# Fitting a nanobody to an acidic face of a BrnT toxin

How does a binder grip a surface where charged and greasy side chains sit side by side? The site on this BrnT family toxin, from the Microgenomates group, is largely helical and mixes aspartates and glutamates with tryptophan, isoleucine and proline. Covering the nonpolar groups can pay, but burying a carboxylate without a partner is costly.

All structures and binding outcomes here come from computer prediction, not from measurement.

Target sequence: MTVIKSLVWDDWNIDHIARHNVNPEEVEWVCSTRNVFAKGKQGTYKVIGQTQSGRYLTVIVAPRGRGWFYPVTARDSDKKEKRNVKNKIRT

Starting nanobody: QVQLVESGGGLVQAGGSLRLSCAASGFTSDRLLMRWYRQAPGKEREWVAAIISRTGSTYYADSVKGRFTISRDNAKNTVYLQMNSLKPEDTAVYYCNVFDYAKPGSPGGYWGQGTQVTVSA

A model of the two together, with the target as the first chain:
């Protein structure tokens, strides 16, 4: 059961994640399937998981209330983040 | 009411071209992520291409880059997939998908019924 019920999209965050070759479908998948959900900086949260194709993504989201979150950025996960998600999801 | 109708599929020889169309009606927003997916027999559905209706930005799966072009006609709210240099491995049912990001309630969006593309050797 995930904390994230829905994502808030606008042209800014869609364009911003596109700089990392990430599209909204990939972010939706990561946020709605098995992931690592952890606190980030300044009231944000880090969501780490795999896309449908198996790509490891790290998504930074800001809460908007009532289970709504705004994706601020998304990028490929680093080695430490991949290890973290493998350890938590594969148990 | 939302409707997505794909057309343009068929049988084509390897190296050939096809143009798929998806007529989208019933959307009240210009904040649409319009996509093509495909599913070959015995395989999972895979993403192929996407276009953002408002900006025209396009995205492609690695397997189709340089061969396929997604585009849209703003006046008709129709999305196209121009498929060039077709290969037998492109054989699949092709689905149109539209995600209305002004109305977030379904992460999968709306799906058409699909159109068959068969590429012969």
């Amino acid at each position: 059961m995930t904390v994230i019920k829905s994502l808030v999209w606008d042209d800014w965050n869609i364009d911003h994640i596109a700089r990392h070759n990430v599209n909204p479908e990939e972010v939706e998948w990561v946020c709605s399937t098995r992931n690592v959900f952890a606190k980030g900086k300044q009231g944000t949260y880090k969501v780490i998981g795999q896309t449908q194709s198996g790509r490891y993504l790290t998504v930074i989201v800001a809460p908007r209330g009532r289970g709504w979150f705004y994706p601020v950025t998304a990028r490929d996960s680093d080695k430490k983040e991949k290890r973290n998600v493998k350890n938590k999801i594969r148990t | 009411q939302v409707q997505l109708v794909e057309s343009g599929g068929g049988l084509v020889q390897a190296g050939g071209s096809l143009r798929l169309s998806c007529a989208a009606s019933g959307f009240t927003s210009d904040r649409l992520l319009m996509r093509w997916y495909r599913q070959a027999p015995g395989k999972e559905r895979e993403w192929v291409a996407a276009i953002i209706s408002r900006t025209g930005s396009t995205y492609y799966a690695d397997s189709v880059k340089g061969r396929f072009t997604i585009s849209r006609d703003n006046a008709k709210n129709t999305v196209y997939l121009q498929m060039n240099s077709l290969k037998p491995e492109d054989t699949a049912v092709y689905y149109c998908n539209v995600f209305d990001y002004a109305k977030p309630g379904s992460p999968g969006g709306y799906w058409g019924q699909g159109t068959q593309v068969t590429v012969s050797a």

Residues are numbered sequentially along each chain, without an antibody numbering scheme. Each round mutates the parent, meaning the best design so far, and is compared with it.

## Round 1: Y101W

Y101W in CDR3 gives lower predicted affinity. The parent's tyrosine rests on the target's W9 and I14 and hydrogen bonds to its D11, while the variant has no reliable pose. Tryptophan is bulkier and lacks the hydroxyl, and either difference could matter. Y101 stays.

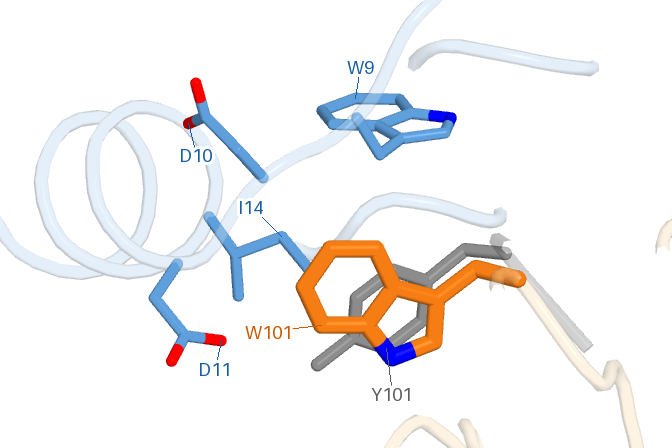
Y101W laid onto the parent's pose, with the old side chain gray, the new one orange, and target W9, D10, D11 and I14 blue. Only one of the repeated predictions is pictured each time, with dashes for its possible hydrogen bonds; the text goes by what most predictions agree on, which may be fewer bonds.

## Round 2: R35P

R35P in CDR1 is strongly favored by the calculation and becomes the parent. Arginine's salt bridge to target E25 disappears, and proline only grazes target N23, but the whole pose shifts. Binder Y37 leaves E25 to hydrogen bond with N23, binder N97 bonds to N23 too, and binder F99 settles against E25. Removing the long arginine probably allows a better overall fit, worth more than the salt bridge.

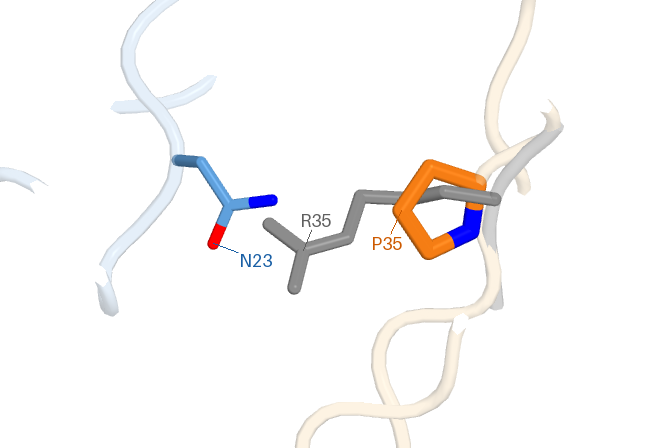
R35P near target N23, with the old binder laid onto the new pose.

## Round 3: T55N and F99H

Together, T55N in CDR2 and F99H in CDR3 make predicted affinity much lower, and the pair is dropped. Binder T55 only brushes target D11, whereas F99 lies against the target's W9, I14, P24, E25 and E28. The variant cannot be placed with confidence. A smaller, more polar ring at 99 is a plausible cause, but the two mutations cannot be separated.

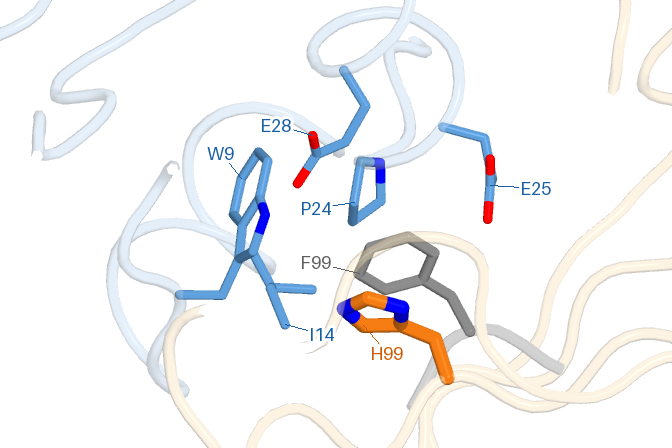
F99H among target W9, I14, P24, E25 and E28.

## Round 4: Y59R

Y59R in CDR2 is far inferior by the score. Tyrosine hydrogen bonds to target D15 and covers target A18, and with arginine the docking becomes uncertain. A positive charge near an aspartate looks attractive, but a flexible chain may be a poor substitute for the flat ring. The parent stands.

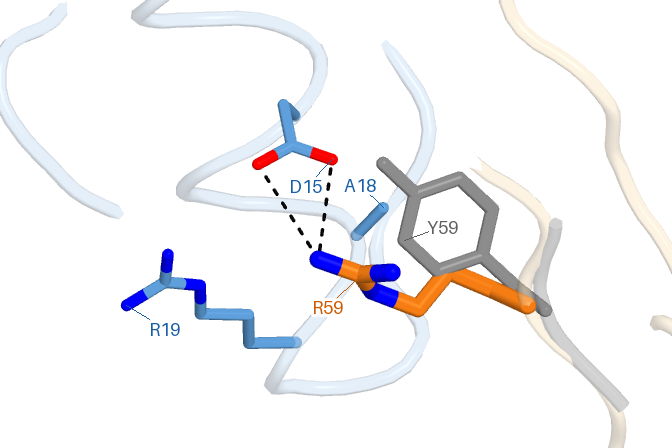
Y59R beside target D15, A18 and R19.

## Round 5: N97R

The calculation strongly disfavors N97R in CDR3, so N97 remains. Its short amide hydrogen bonds to target N23, and no dependable pose emerges after the swap. Arginine may be too long for such a close polar pairing.

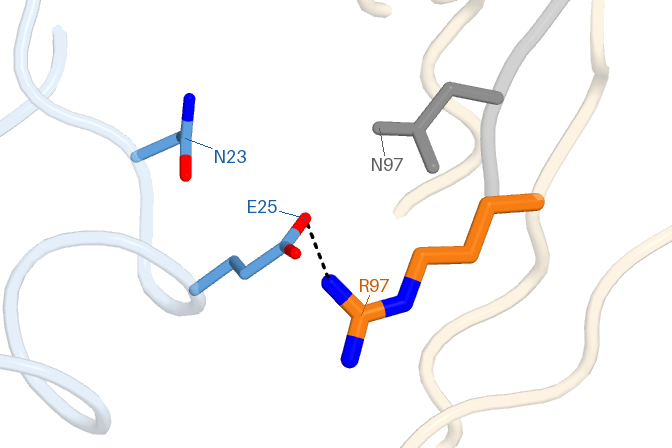
N97R near target N23 and E25.

## Round 6: F99P

With F99P, predicted affinity is far lower, and the mutation is discarded. The phenylalanine spans the target from W9 and I14 to E28, while the proline variant finds no convincing placement. Proline removes the aromatic surface and constrains the backbone, which may also distort CDR3.

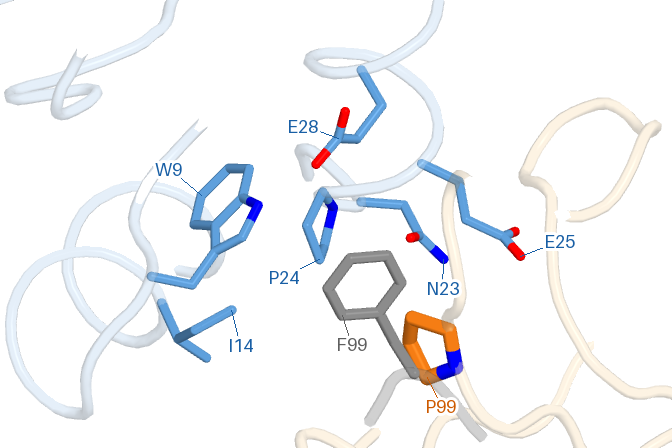
F99P laid onto the parent's pose, with target W9, I14, N23, P24, E25 and E28.

## Round 7: I52P and Y101M

Combining I52P in CDR2 with Y101M in CDR3 is heavily disfavored by the calculation. In the parent, I52 contacts target I14 and D15, and Y101 covers target W9, D10, D11 and I14 while hydrogen bonding to D11. The variant's position is unresolved. Proline could disturb the CDR2 strand and methionine lacks both ring and hydroxyl, so either may be responsible. Neither is kept.

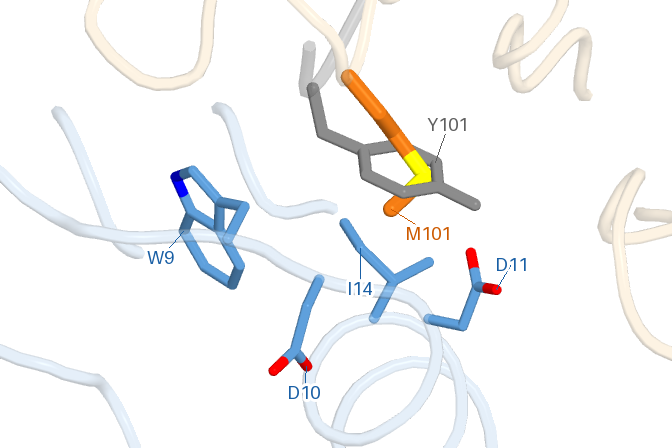
Y101M laid onto the parent's pose, with target W9, D10, D11 and I14.

## Round 8: P107Y

P107Y in CDR3 is inferior by the score, and proline stays. Both residues lean on target E28, so the contacts do not explain the difference. The large ring may sit less comfortably in this loop.

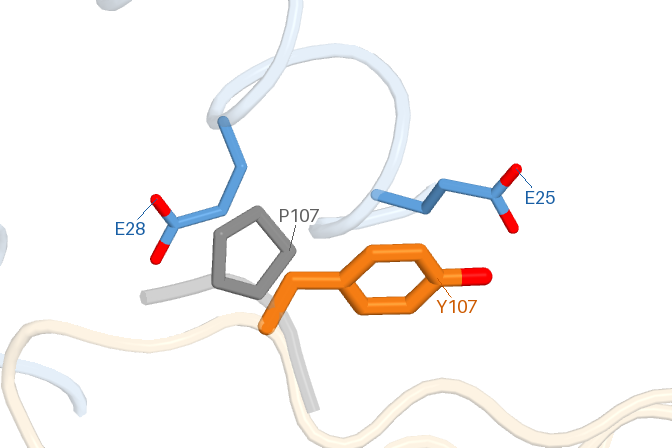
P107Y beside target E25 and E28.

## Round 9: G105M

Predicted affinity is much lower for G105M in CDR3. Glycine skims the target's S6, L7 and W68, and methionine leaves the binding mode in doubt. The loop may need glycine's backbone freedom, or have no room for a side chain. G105 is retained.

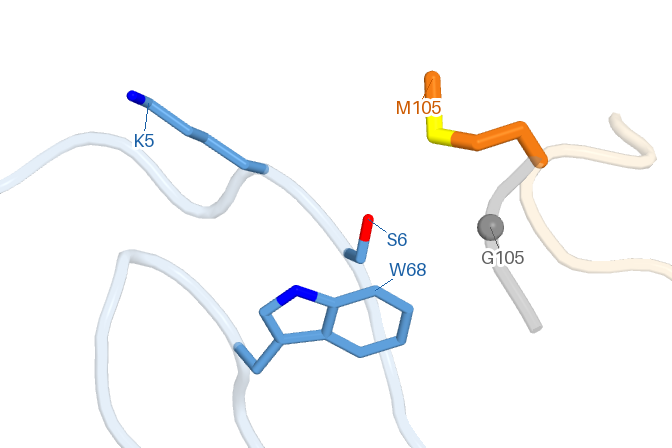
G105M near target K5, S6 and W68.

## Round 10: R54H

R54H in CDR2 is disfavored by the calculation and set aside. Arginine forms a salt bridge with target D11. Histidine still touches and hydrogen bonds to D11, but it is mostly neutral, so the lost charge pairing is the likely cost.

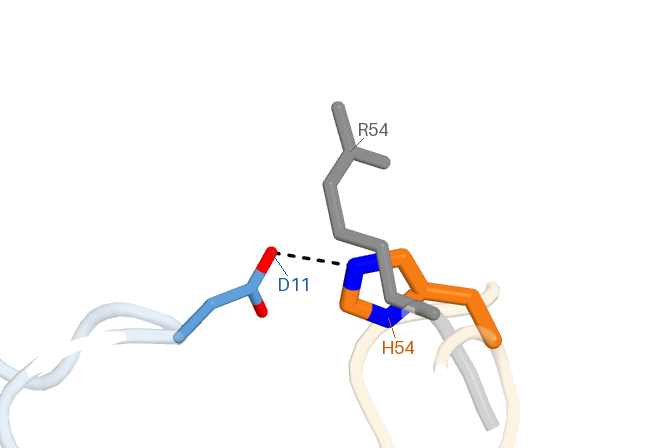
R54H facing target D11.

## Round 11: G109S

G109S in CDR3 gives higher predicted affinity and becomes the parent. Where glycine has only glancing contact with target E25, serine makes a hydrogen bond. A small hydroxyl seems to suit this carboxylate, supplying a partner with little added bulk.

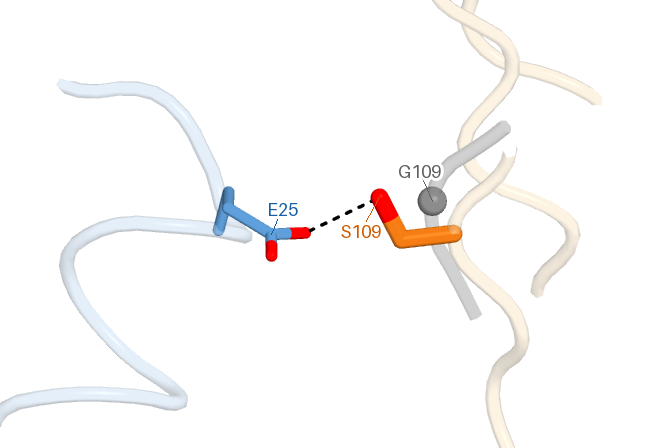
G109S facing target E25.

## Round 12: P107V

By the score, P107V is inferior and is not carried forward. In the current parent, proline rests on target W9. Valine meets target E28 instead, and binder Y101 loses its packing against target D11, suggesting that the change unsettles other parts of CDR3.

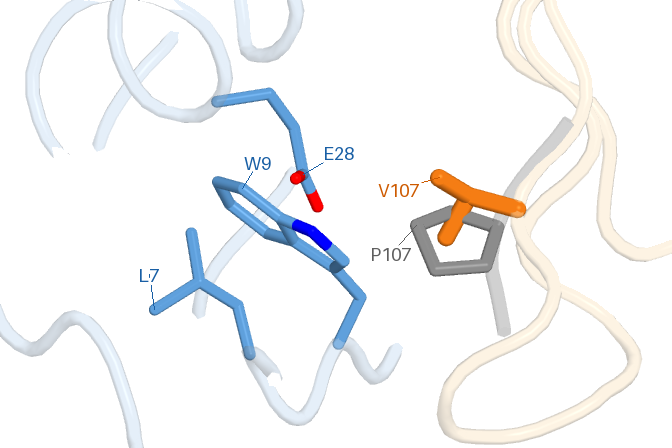
P107V near target L7, W9 and E28.

## Round 13: Y59R

Y59R, now on the parent carrying S109, has lower predicted affinity. Tyrosine hydrogen bonds to target D15 and lies across D15, A18 and R19, while arginine keeps only A18. Binder S57 picks up a bond to D15, apparently too little to replace the ring. Y59 stays.

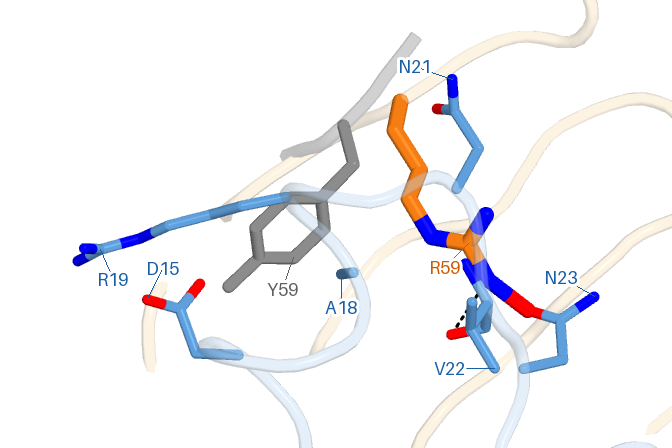
Y59R with target D15, A18, R19, N21, V22 and N23.

## Round 14: R31F

The calculation disfavors R31F in CDR1, leaving the parent unchanged. Either side chain merely grazes target D11, so direct contacts offer no explanation. Arginine might help through longer-range attraction to the acidic surface.

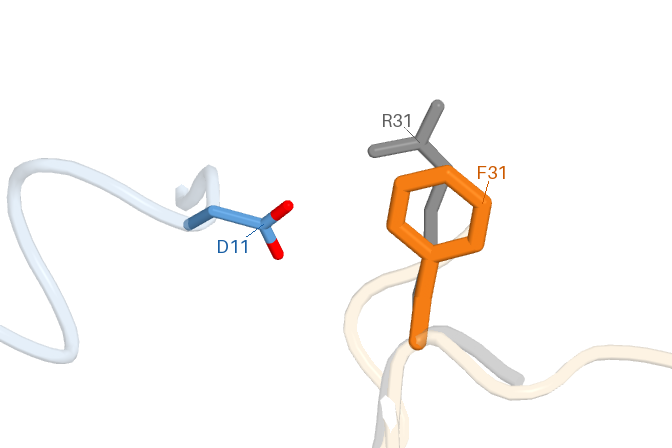
R31F near target D11.

## Round 15: F99L

F99L is far inferior by the score and is dropped. Leucine keeps target P24 and touches E25, but gives up phenylalanine's contacts with W9, I14 and E28. A new hydrogen bond from binder S106 to target E28 does not compensate. Hydrophobicity alone seems insufficient at 99, where a broad, flat ring may matter.

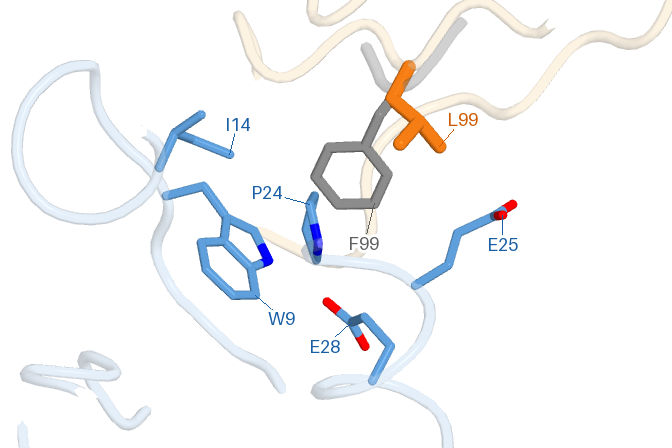
F99L among target W9, I14, P24, E25 and E28.

## Round 16: S109R

Predicted affinity is lower with S109R, so serine remains. Arginine trades the hydrogen bond to target E25 for packing there and a salt bridge to target E28. Meanwhile, binder L33, Y59 and P107 lose packing on target I14, D15 and W9, respectively. Accommodating the long side chain probably loosens the rest of the interface.

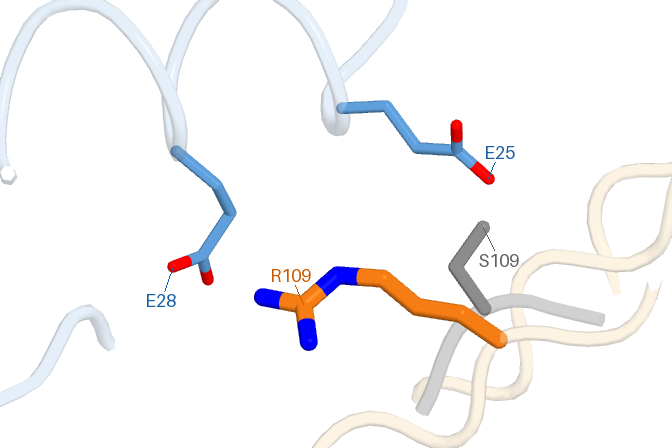
S109R beside target E25 and E28.

## Round 17: F99Y and P107A

F99Y with P107A is superior by the score, and both enter the parent. Tyrosine sits on target P24 and E25, giving up phenylalanine's W9, I14 and E28. Alanine loses proline's contact with target W9 and makes no lasting replacement. These thinner contacts do not account for the gain, and this round cannot credit either mutation alone.

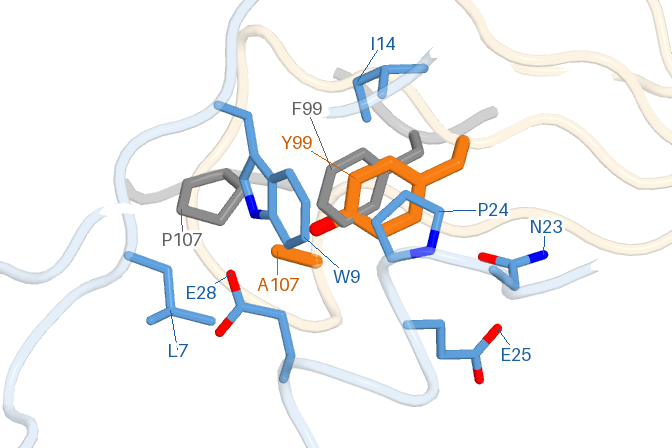
F99Y and P107A with target L7, W9, I14, N23, P24, E25 and E28.

## Round 18: Y99F

Y99F, which leaves A107 in place, makes predicted affinity far lower, so tyrosine stays. Phenylalanine keeps target P24 and E25 and regains W9, I14 and E28, while binder W47 adds contact with target N23 and binder P104 with target W68. The extra contacts cannot explain the decline. This comparison does isolate the hydroxyl as important alongside A107, perhaps because a more polar ring suits the acidic surroundings.

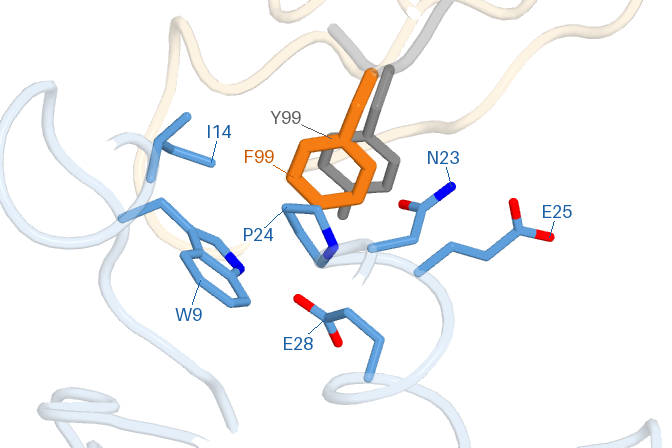
Y99F among target W9, I14, N23, P24, E25 and E28.

## The resulting design

The best design comes from round 17 and carries R35P, F99Y, P107A and G109S. Its predicted affinity is far higher than the starting nanobody's, and its interface is modelled with confidence.

Final nanobody: QVQLVESGGGLVQAGGSLRLSCAASGFTSDRLLMPWYRQAPGKEREWVAAIISRTGSTYYADSVKGRFTISRDNAKNTVYLQMNSLKPEDTAVYYCNVYDYAKPGSAGSYWGQGTQVTVSA

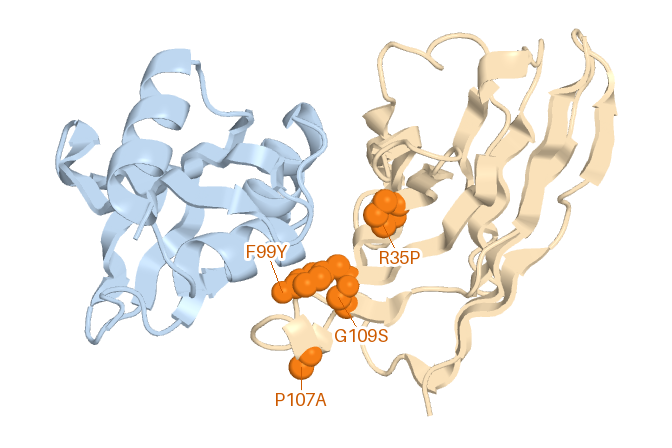
The final complex, with the target pale blue, the binder pale orange, and side chains that differ from the start as orange spheres.

## What this target wants

The predictions favor tyrosines where nonpolar surface meets acidic side chains. Binder Y101 covers target W9 and I14 and bonds to D11, Y59 covers target A18 and bonds to D15, and Y99, in combination with A107, rests on target P24 and E25. Binder L33 and I52 add aliphatic packing around target I14, and framework W47 lies on target A18, N21 and V22.

Among polar contacts, the calculation favors arginine at binder 54 for target D11, and neutral partners elsewhere. Binder Y37 and N97 hydrogen bond to target N23, while S109 and W111 do so to target E25. Compact residues are preferred at binder 35, 105 and 107.

The predictions argue against bulky additions at 105 or 107, losing the ring at 99, and replacing Y101. Above all, they discourage adding arginine simply because the target is acidic: it is disfavored at 35, 59, 97 and 109, even where it forms a salt bridge.